How can a small helical protein grip a surface that is oily in one place and charged in the next? On protoporphyrinogen IX dehydrogenase [quinone] from Pseudomonadota, the site in question mixes hydrophobic side chains with arginines, lysines and loop backbone, and a 63-residue minibinder has to accommodate them all. Every structure and binding outcome here comes from computer prediction, with nothing measured at the bench.

The target sequence is MAQKILFLYSTVDGHTRKICERLRQVIEREGHRVTVLSLEENPCVDLEAFDKIVIGASIRYGKYRPQVIQFINANARTLQRKPSAFFSVNVVARKPGKNGPQTNPYVRKMLKQISWRPARLAVFAGKIDYPRYGFWDRAIIRFIMWLTQGPTDPKTVVEFTDWQQVEAFGRVVSAM

The starting binder is MMTEKEKREAELRKQKAILKILKAMQPIFKAMGDNGDGDLYQDYEIADSKVFDTEDKIKELEQ

The two are predicted to dock like this:
């Protein structure tokens, strides 16, 4: 039976949107219909029109954008009642000790700010786009790495996203 | 010659100092980004990653 699934996302560099599109591909291959909308555009959407709701968000300066938190809390009853999921995108999730919803510091912090408890939670690693850095940005990163005894020769682009993990989550959303 | 306890205490002081430096830098990155000096969110996130590493190291040393 075909279901209507809503993805609402908040992205900083477009990577969360890219993850949503990969999730759409997996879910639509399962015979469902996916609508993808950006929370930054303040969409006028009727959540009751959808069978499942997924919210995906990246962080900026250690926090989710306020409109993500505000939307979740304004719609917490509907999100809690319906099959629903949340996923987070952040660079810290590349680390084995911080790549799960119970261990990722940003997800733990978010759960303290909202009344919704998603039925499914996921954390995906994002990417670093070094070519977009200016001279001072590169100097800052080299200093941080020197200070913390890390590598001081950053790569051009580093994508940490485990796309098999993303696709597995798409199958979980389909089946929930 | 330093004992293992003295080595651990010296390392703990070093890691705490590193943590203070990282945490002092992060508001500067945000302020620069807010001022339109480019998008420093990845600089902030990398520093945050190192804050978490440093905090984990401190916990390990305090056990």
């Amino acid at each position: 039976m075909a279901q209507k699934i809503l993805f609402l996302y908040s992205t900083v560099d477009g990577h969360t949107r890219k993850i949503c599109e990969r999730l759409r591909q997996v879910i639509e291959r399962e015979g469902h219909r996916v609508t993808v909308l950006s929370l930054e555009e303040n969409p006028c959407v009727d959540l009751e029109a959808f069978d499942k709701i997924v919210i995906g968000a990246s962080i900026r300066y250690g926090k989710y954008r306020p409109q993500v938190i505000q939307f979740i809390n304004a719609n917490a009853r509907t999100l809690q009642r319906k099959p629903s999921a949340f996923f987070s995108v952040n660079v810290v999730a590349r680390k084995p000790g911080k790549n799960g919803p119970q261990t990722n510091p940003y997800v733990r912090k978010m759960l303290k700010q909202i009344s919704w408890r998603p039925a499914r939670l996921a954390v995906f690693a994002g990417k670093i786009d070094y070519p977009r850095y200016g001279f001072w940005d590169r100097a800052i990163i080299r200093f941080i790495m020197w200070l913390t005894q890390g590598p001081t020769d950053p790569k051009t682009v580093v994508e940490f996203t485990d796309w098999q993990q993303v696709e597995a989550f798409g199958r979980v959303v389909s089946a929930m | 010659m330093m004992t293992e306890k003295e080595k651990r205490e010296a390392e703990l002081r070093k890691q705490k100092a590193i943590l203070k430096i990282l945490k002092a830098m992060q508001p500067i990155f945000k302020a620069m980004g807010d001022n339109g000096d480019g998008d420093l969110y990845q600089d902030y996130e990398i520093a945050d990653s190192k804050v978490f590493d440093t905090e984990d190291k401190i916990k390990e040393l305090e056990q």

Each mutant is built on, and compared with, the incumbent, meaning the best design so far. Substitutions are always in the binder, and the residues they touch belong to the target.

In the binder's second helix, Q42 hydrogen-bonds to the target's Y133 and the backbone of K127 and D129, and rests against I128. E45 touches I59 and V91, bonding to the V91 backbone. Does Q42->T/E45->D weaken or strengthen predicted binding? It strengthens it greatly, and this mutant becomes the incumbent. T42 simply leans on Y133, while D45 lies against I59, R60 and Y61 and hydrogen-bonds to the backbone of Y61 and G62. The shorter carboxylate seems well placed for that loop's amides, though the two substitutions share the credit.

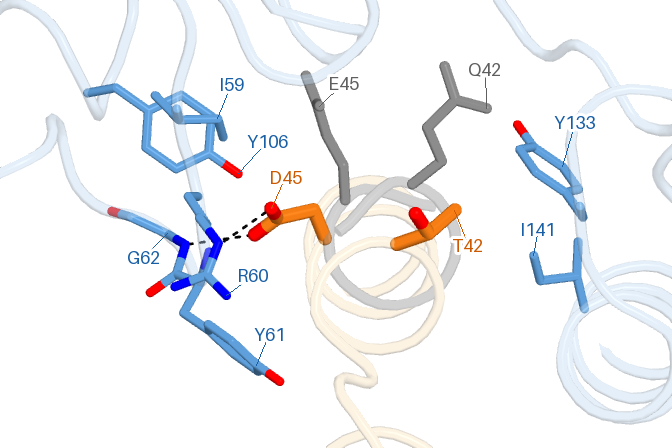
Q42->T/E45->D, with old side chains gray, new ones orange, and target residues including I59, R60, Y61, G62 and Y133 blue. The close-ups each come from a single predicted structure, whose polar contacts are dashed; some don't hold up in repeat predictions, and the text doesn't count them.

In the first helix, I18 rests on the target's L147 and K30 on Y61. Is predicted binding better after I18->V/K30->Q, or not? Better, yes, and both substitutions are carried forward. V18 only grazes L147 and T148, and Q30 still meets Y61. Removing a positive charge near a basic loop may help, but the contacts offer no clear explanation.

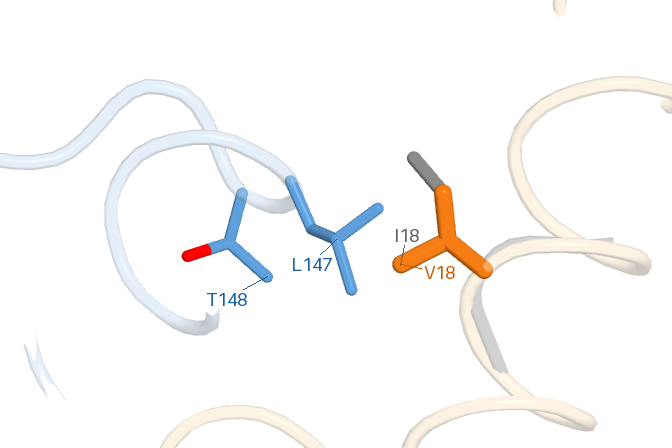
I18->V beside the target's L147 and T148.

Binder Y41 lies against V12, R60 and Y61, hydrogen-bonds to the V12 backbone, and uses its own backbone to bond with Y61. T42 touches Y133. Weaker or stronger in the prediction: the binder with Y41->L/T42->L? Much weaker. The pose shifts, with the L41 backbone bonding to the target's D137 and L42 resting on I140, while binder D39 loses its bonds to R60 and Y61. The paired leucines may draw this segment off the loop toward a more hydrophobic surface.

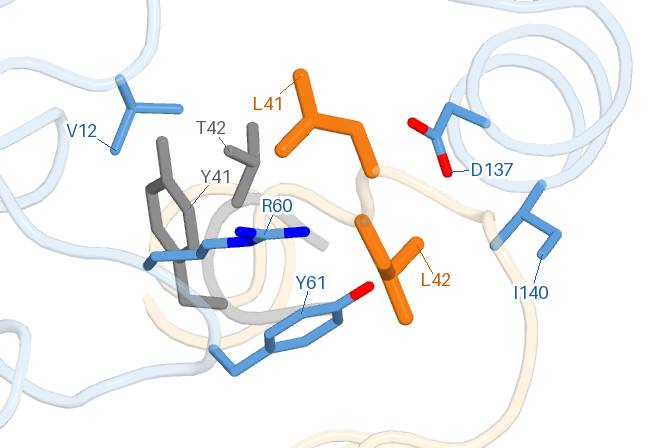
Y41->L/T42->L, the earlier binder overlaid on the mutant's pose, with target V12, R60, Y61, D137 and I140.

S49, in the second helix, only brushes the target's V91, V92, R94 and Y106. Would the S49->D mutant be expected to bind better or worse than the incumbent? Worse. D49 touches V92 and forms salt bridges with R94 and K95, but binder D45 loses its packing against I59, R60 and Y61. The new charge pairs apparently come at the expense of a more valuable fit.

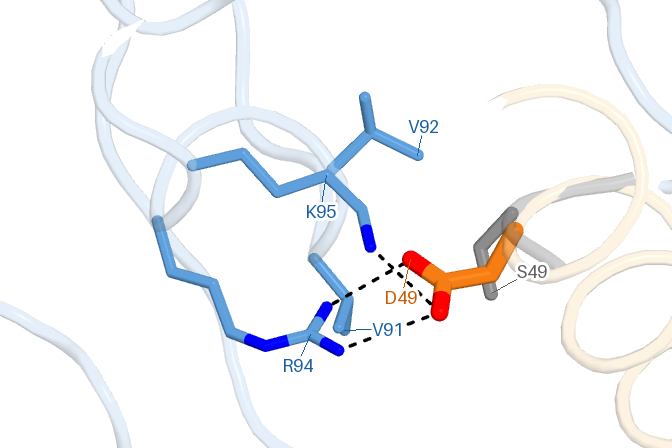
S49->D with the target's V91, V92, R94 and K95.

L22, in the first helix, touches the target's T148, and L40, in the connecting loop, bonds to Y61 through its backbone. Does L22->K/L40->F weaken or strengthen modelled binding? It weakens it sharply. The mutant cannot be placed on the target with confidence, so there are no new contacts to read. A charge beside a hydrophobic patch could be responsible, as could a bulky ring in the loop.

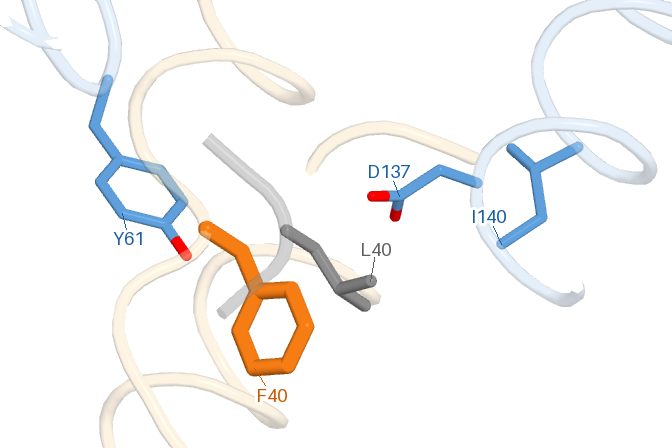
L40->F overlaid on the incumbent's pose, near target Y61, D137 and I140.

Y41 spans the target's V12, R60 and Y61, with hydrogen bonds to the V12 backbone and to Y61. Is predicted binding better after Y41->D, or not? It is better, and this mutant takes over as the incumbent. D41 gives up V12 but keeps the packing on R60 and Y61 and the backbone bond to Y61, and it adds a salt bridge with R60. A compact acid evidently suits this spot beside the arginine better than a large ring does.

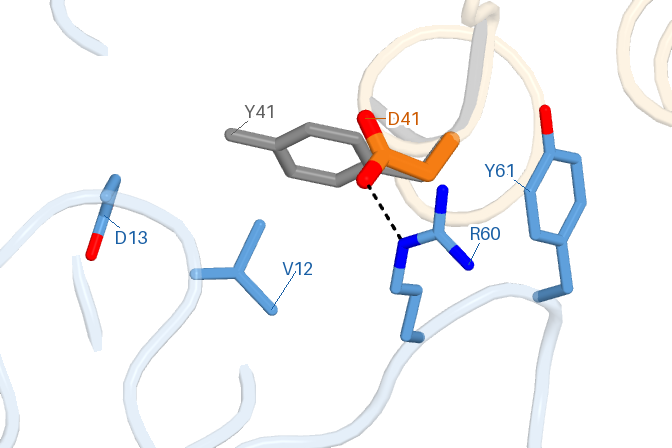
Y41->D with the target's V12, D13, R60 and Y61.

D39, in the binder's loop, forms a salt bridge with the target's R60 and a hydrogen bond with Y61. Weaker or stronger, as modelled: the binder with D39->L? Weaker. L39 makes only glancing contact with R60 and D137. Leucine can supply neither polar bond and finds little packing in exchange, which probably accounts for the loss.

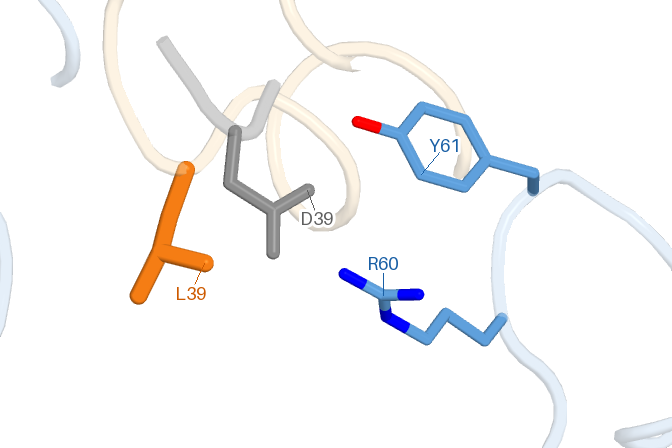
D39->L beside the target's R60 and Y61.

Y44, in the second helix, rests against the target's Y61. Would the Y44->M mutant be predicted to bind better or worse than the incumbent? Worse. M44 still reaches Y61, but binder D39 loses its bonds to R60 and Y61, and D45 no longer lies against R60. A broad, rigid ring may steady this arrangement in a way that flexible methionine cannot.

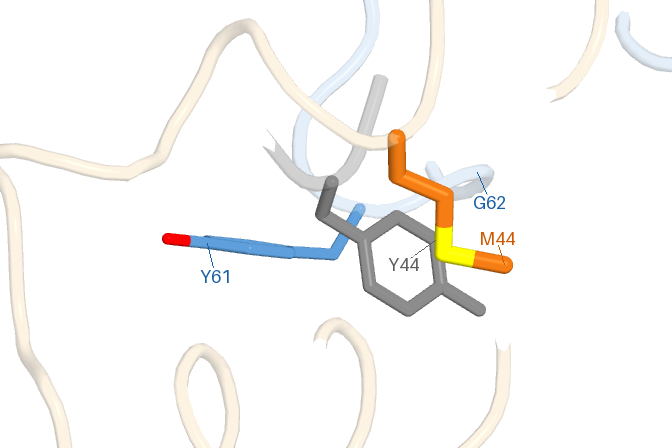
Y44->M beside the target's Y61 and G62.

D45 nestles against the target's I59, R60 and Y61 and bonds to the Y61 and G62 backbone, while A47 scarcely reaches I144. Does D45->N/A47->I weaken or strengthen computed binding? It weakens it greatly. I47 gains packing on I144, but N45 merely skims I59, G62 and Y106, and the salt bridge from binder D41 to R60 disappears. A neutral amide may hold the loop backbone less well than a carboxylate, or the larger isoleucine may displace the helix.

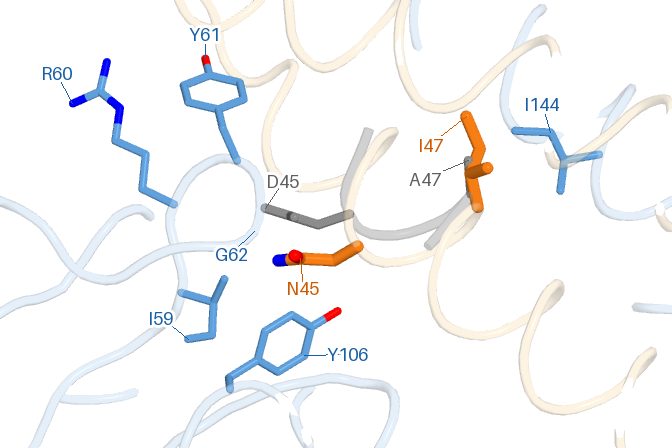
D45->N/A47->I with the target's I59, R60, Y61, G62, Y106 and I144.

L22 sits against T148, at the edge of the target's hydrophobic helix. Is predicted binding better after L22->R, or not? It is far worse, and no reliable placement of the binder emerges. This time the substitution stands alone. Together with the earlier lysine mutant, it suggests that a long, positive side chain is poorly tolerated here, whether because it disturbs the interface or the binder's own fold.

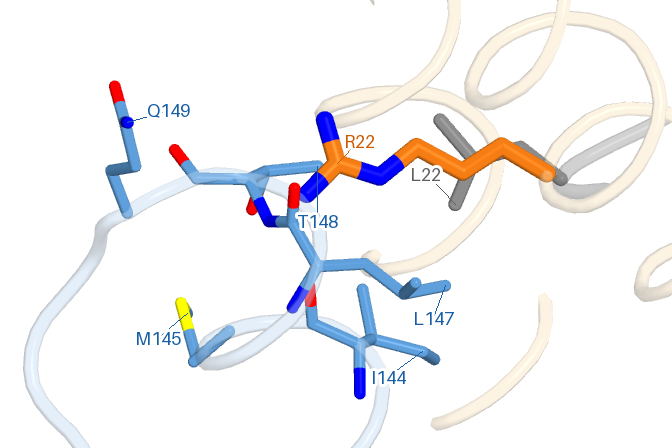
L22->R overlaid on the incumbent's pose, near target I144, M145, L147, T148 and Q149.

D41 pairs with the target's R60 and contacts Y61, while D53, farther along the second helix, forms salt bridges with R94 and K95. Weaker or stronger in the prediction: the binder with D41->E/D53->Q? Weaker by a wide margin. E41 keeps the same contacts, but binder D39 loses its hold on R60 and Y61. Q53 trades its salt bridges for contact with V92 and a bond to the A93 backbone. The lost charge, the longer acid, or both could be to blame.

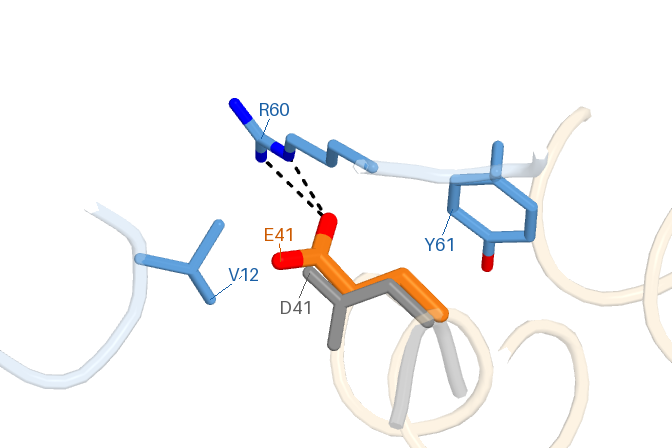
D41->E with the target's V12, R60 and Y61.

K50, in the second helix, lies across the target's I144, M145 and T148, close to the like charge of R94. D41 is salt-bridged to R60 and bonded to Y61. Would the D41->N/K50->Q mutant be expected to bind better or worse than the incumbent? Worse. Q50 keeps the packing and adds a hydrogen bond to T148, but N41 moves over to V91, K127 and Y133, and binder D34 pairs with R60 as D39 lets go. Losing the charge at position 41 may unsettle the loop, although neither substitution is tested alone.

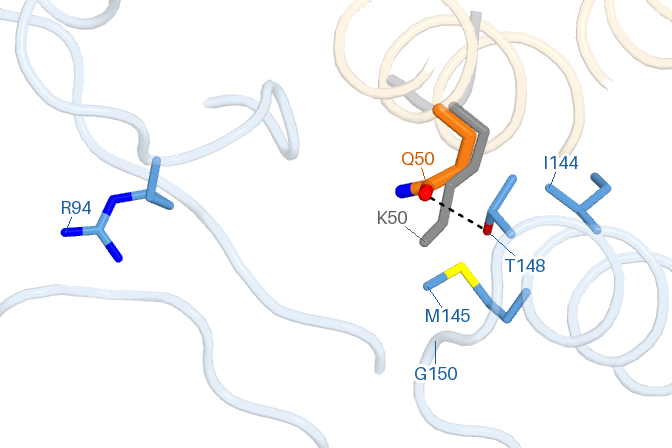
K50->Q with the target's R94, I144, M145, T148 and G150.

T42 makes a modest contact with the target's Y133. Does T42->W weaken or strengthen predicted binding? It weakens it. W42 spreads over Y133, D137, I140 and I141, yet binder Q30 and D39 lose interactions with Y61, and D41 loses its packing on R60. As in the mutant with leucine here, a larger hydrophobic group seems to gain local contact while disturbing the grip on the loop.

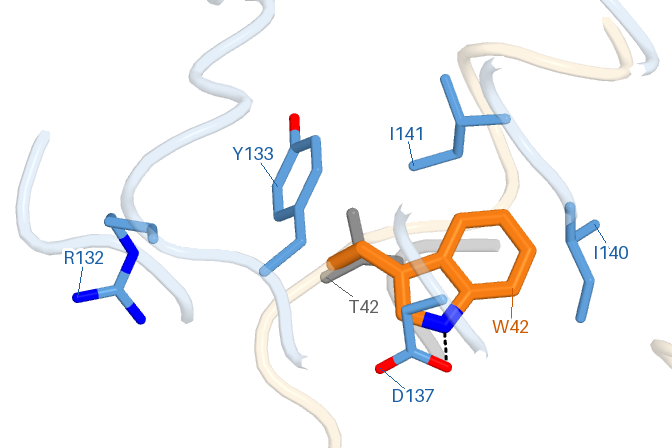
T42->W with the target's R132, Y133, D137, I140 and I141.

Q30 and Y44 reach the target's Y61 from different helices. Is modelled binding better after Q30->Y/Y44->M, or not? It is much worse. Both new residues touch Y61, and Y30 also meets the target's K63, but binder D39 and L40 lose their bonds to that loop. Since Y44->M alone costs less, the tyrosine at position 30 probably adds to the damage instead of replacing the missing ring.

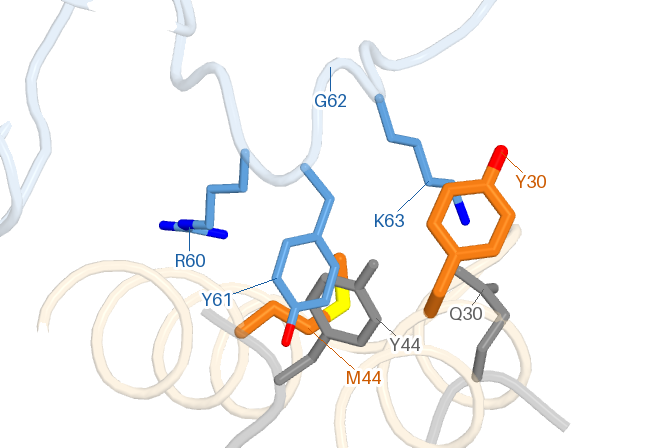
Q30->Y/Y44->M with the target's R60, Y61, G62 and K63.

K50 packs against the target's I144, M145 and T148, with the positive R94 nearby. Weaker or stronger, as computed: the binder with K50->E? Weaker. E50 keeps that packing, forms a salt bridge with R94 and hydrogen-bonds to T148, while binder L22 shifts from T148 to I144. These contacts look favorable and leave the result unexplained. As with D49, an added salt bridge is no guarantee of a predicted gain.

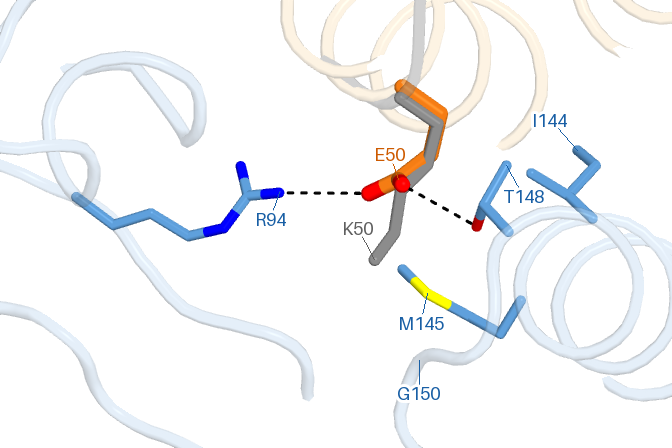
K50->E with the target's R94, I144, M145, T148 and G150.

Y44 rests on the target's Y61, and its neighbor D45 bonds to the backbone of Y61 and G62. Would the Y44->H/D45->E mutant be predicted to bind better or worse than the incumbent? Far worse. H44 stays on Y61, but E45 turns toward I59, N90 and V91 and bonds to the V91 backbone, much as in the starting binder. Glutamate may be too long for the aspartate's niche, though the histidine could contribute too.

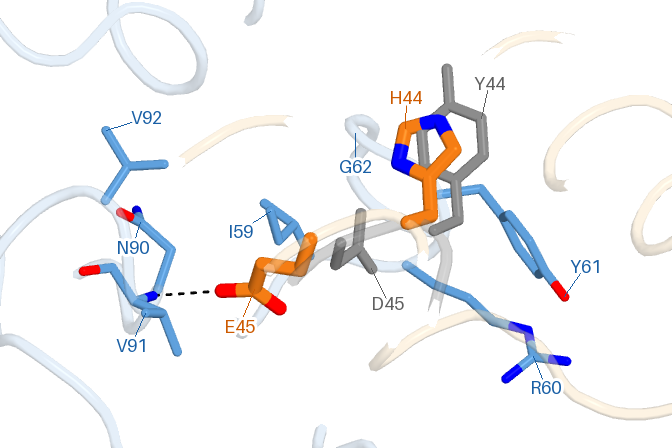
Y44->H/D45->E with the target's I59, R60, Y61, G62, N90 and V91.

D45 sits within the target loop running from I59 to G62, held by hydrogen bonds to its backbone. Does D45->W weaken or strengthen predicted binding? It weakens it severely. W45 lies on V91 and I128 instead, while binder D39 loses its bond to Y61 and D41 its salt bridge with R60. Considered alongside the asparagine and glutamate mutants, this suggests that the position needs both a short side chain and a negative charge.

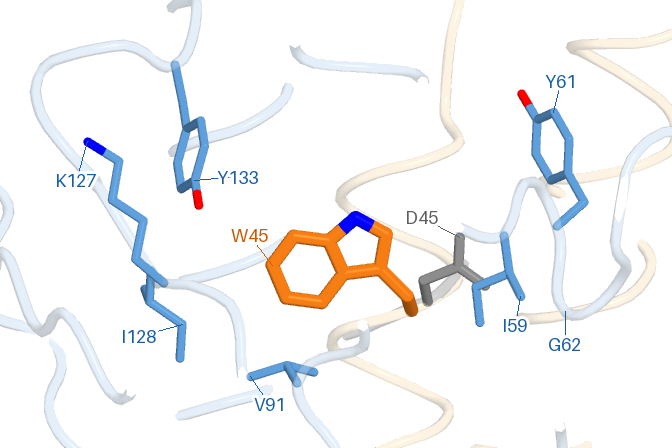
D45->W with the target's I59, Y61, G62, V91, K127, I128 and Y133.

The best design overall carries I18->V/K30->Q/Y41->D/Q42->T/E45->D. It is predicted to bind far better than the starting binder, with a confidently modelled interface.

Its sequence is MMTEKEKREAELRKQKAVLKILKAMQPIFQAMGDNGDGDLDTDYDIADSKVFDTEDKIKELEQ

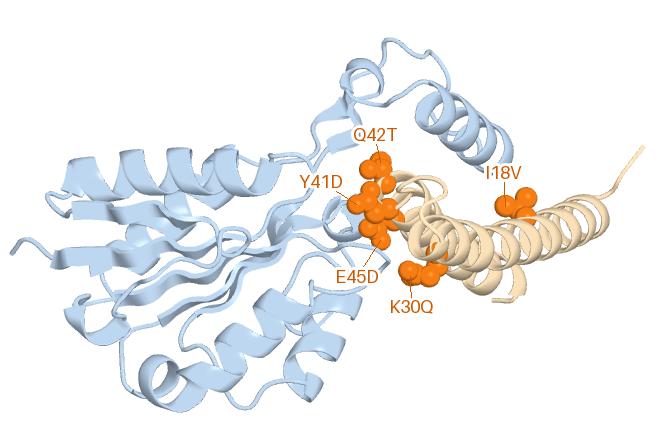
The whole final complex, with the target pale blue, the binder pale orange, and side chains that differ from the start as orange spheres.

What, then, does this target want? The predictions favor short acids around its I59 to G62 loop: binder D39 and D41 pair with R60, and D45 bonds to the loop backbone. They also favor an aromatic Y44 against the target's Y61, with Q30 alongside, and a small T42 beside Y133.

Elsewhere, binder I21, L22, M25, F29 and I46 cover the hydrophobic helix from I140 to T148, helped by the long chain of K50. F52 rests on the target's V92, K98 and P105, D48 bonds to Y106, and D53 and D56 meet the basic R94, K95 and K98. Of these binder positions, only 22, 50 and 53 are varied, so the others' roles rest on the modelled structure alone.

The predictions argue against a positive charge at binder position 22, bulky hydrophobic groups at 42 or 45, and extra acids at 49 or 50. Above all, they disfavor new contacts that come at the cost of the binder's hold on R60, Y61 and G62.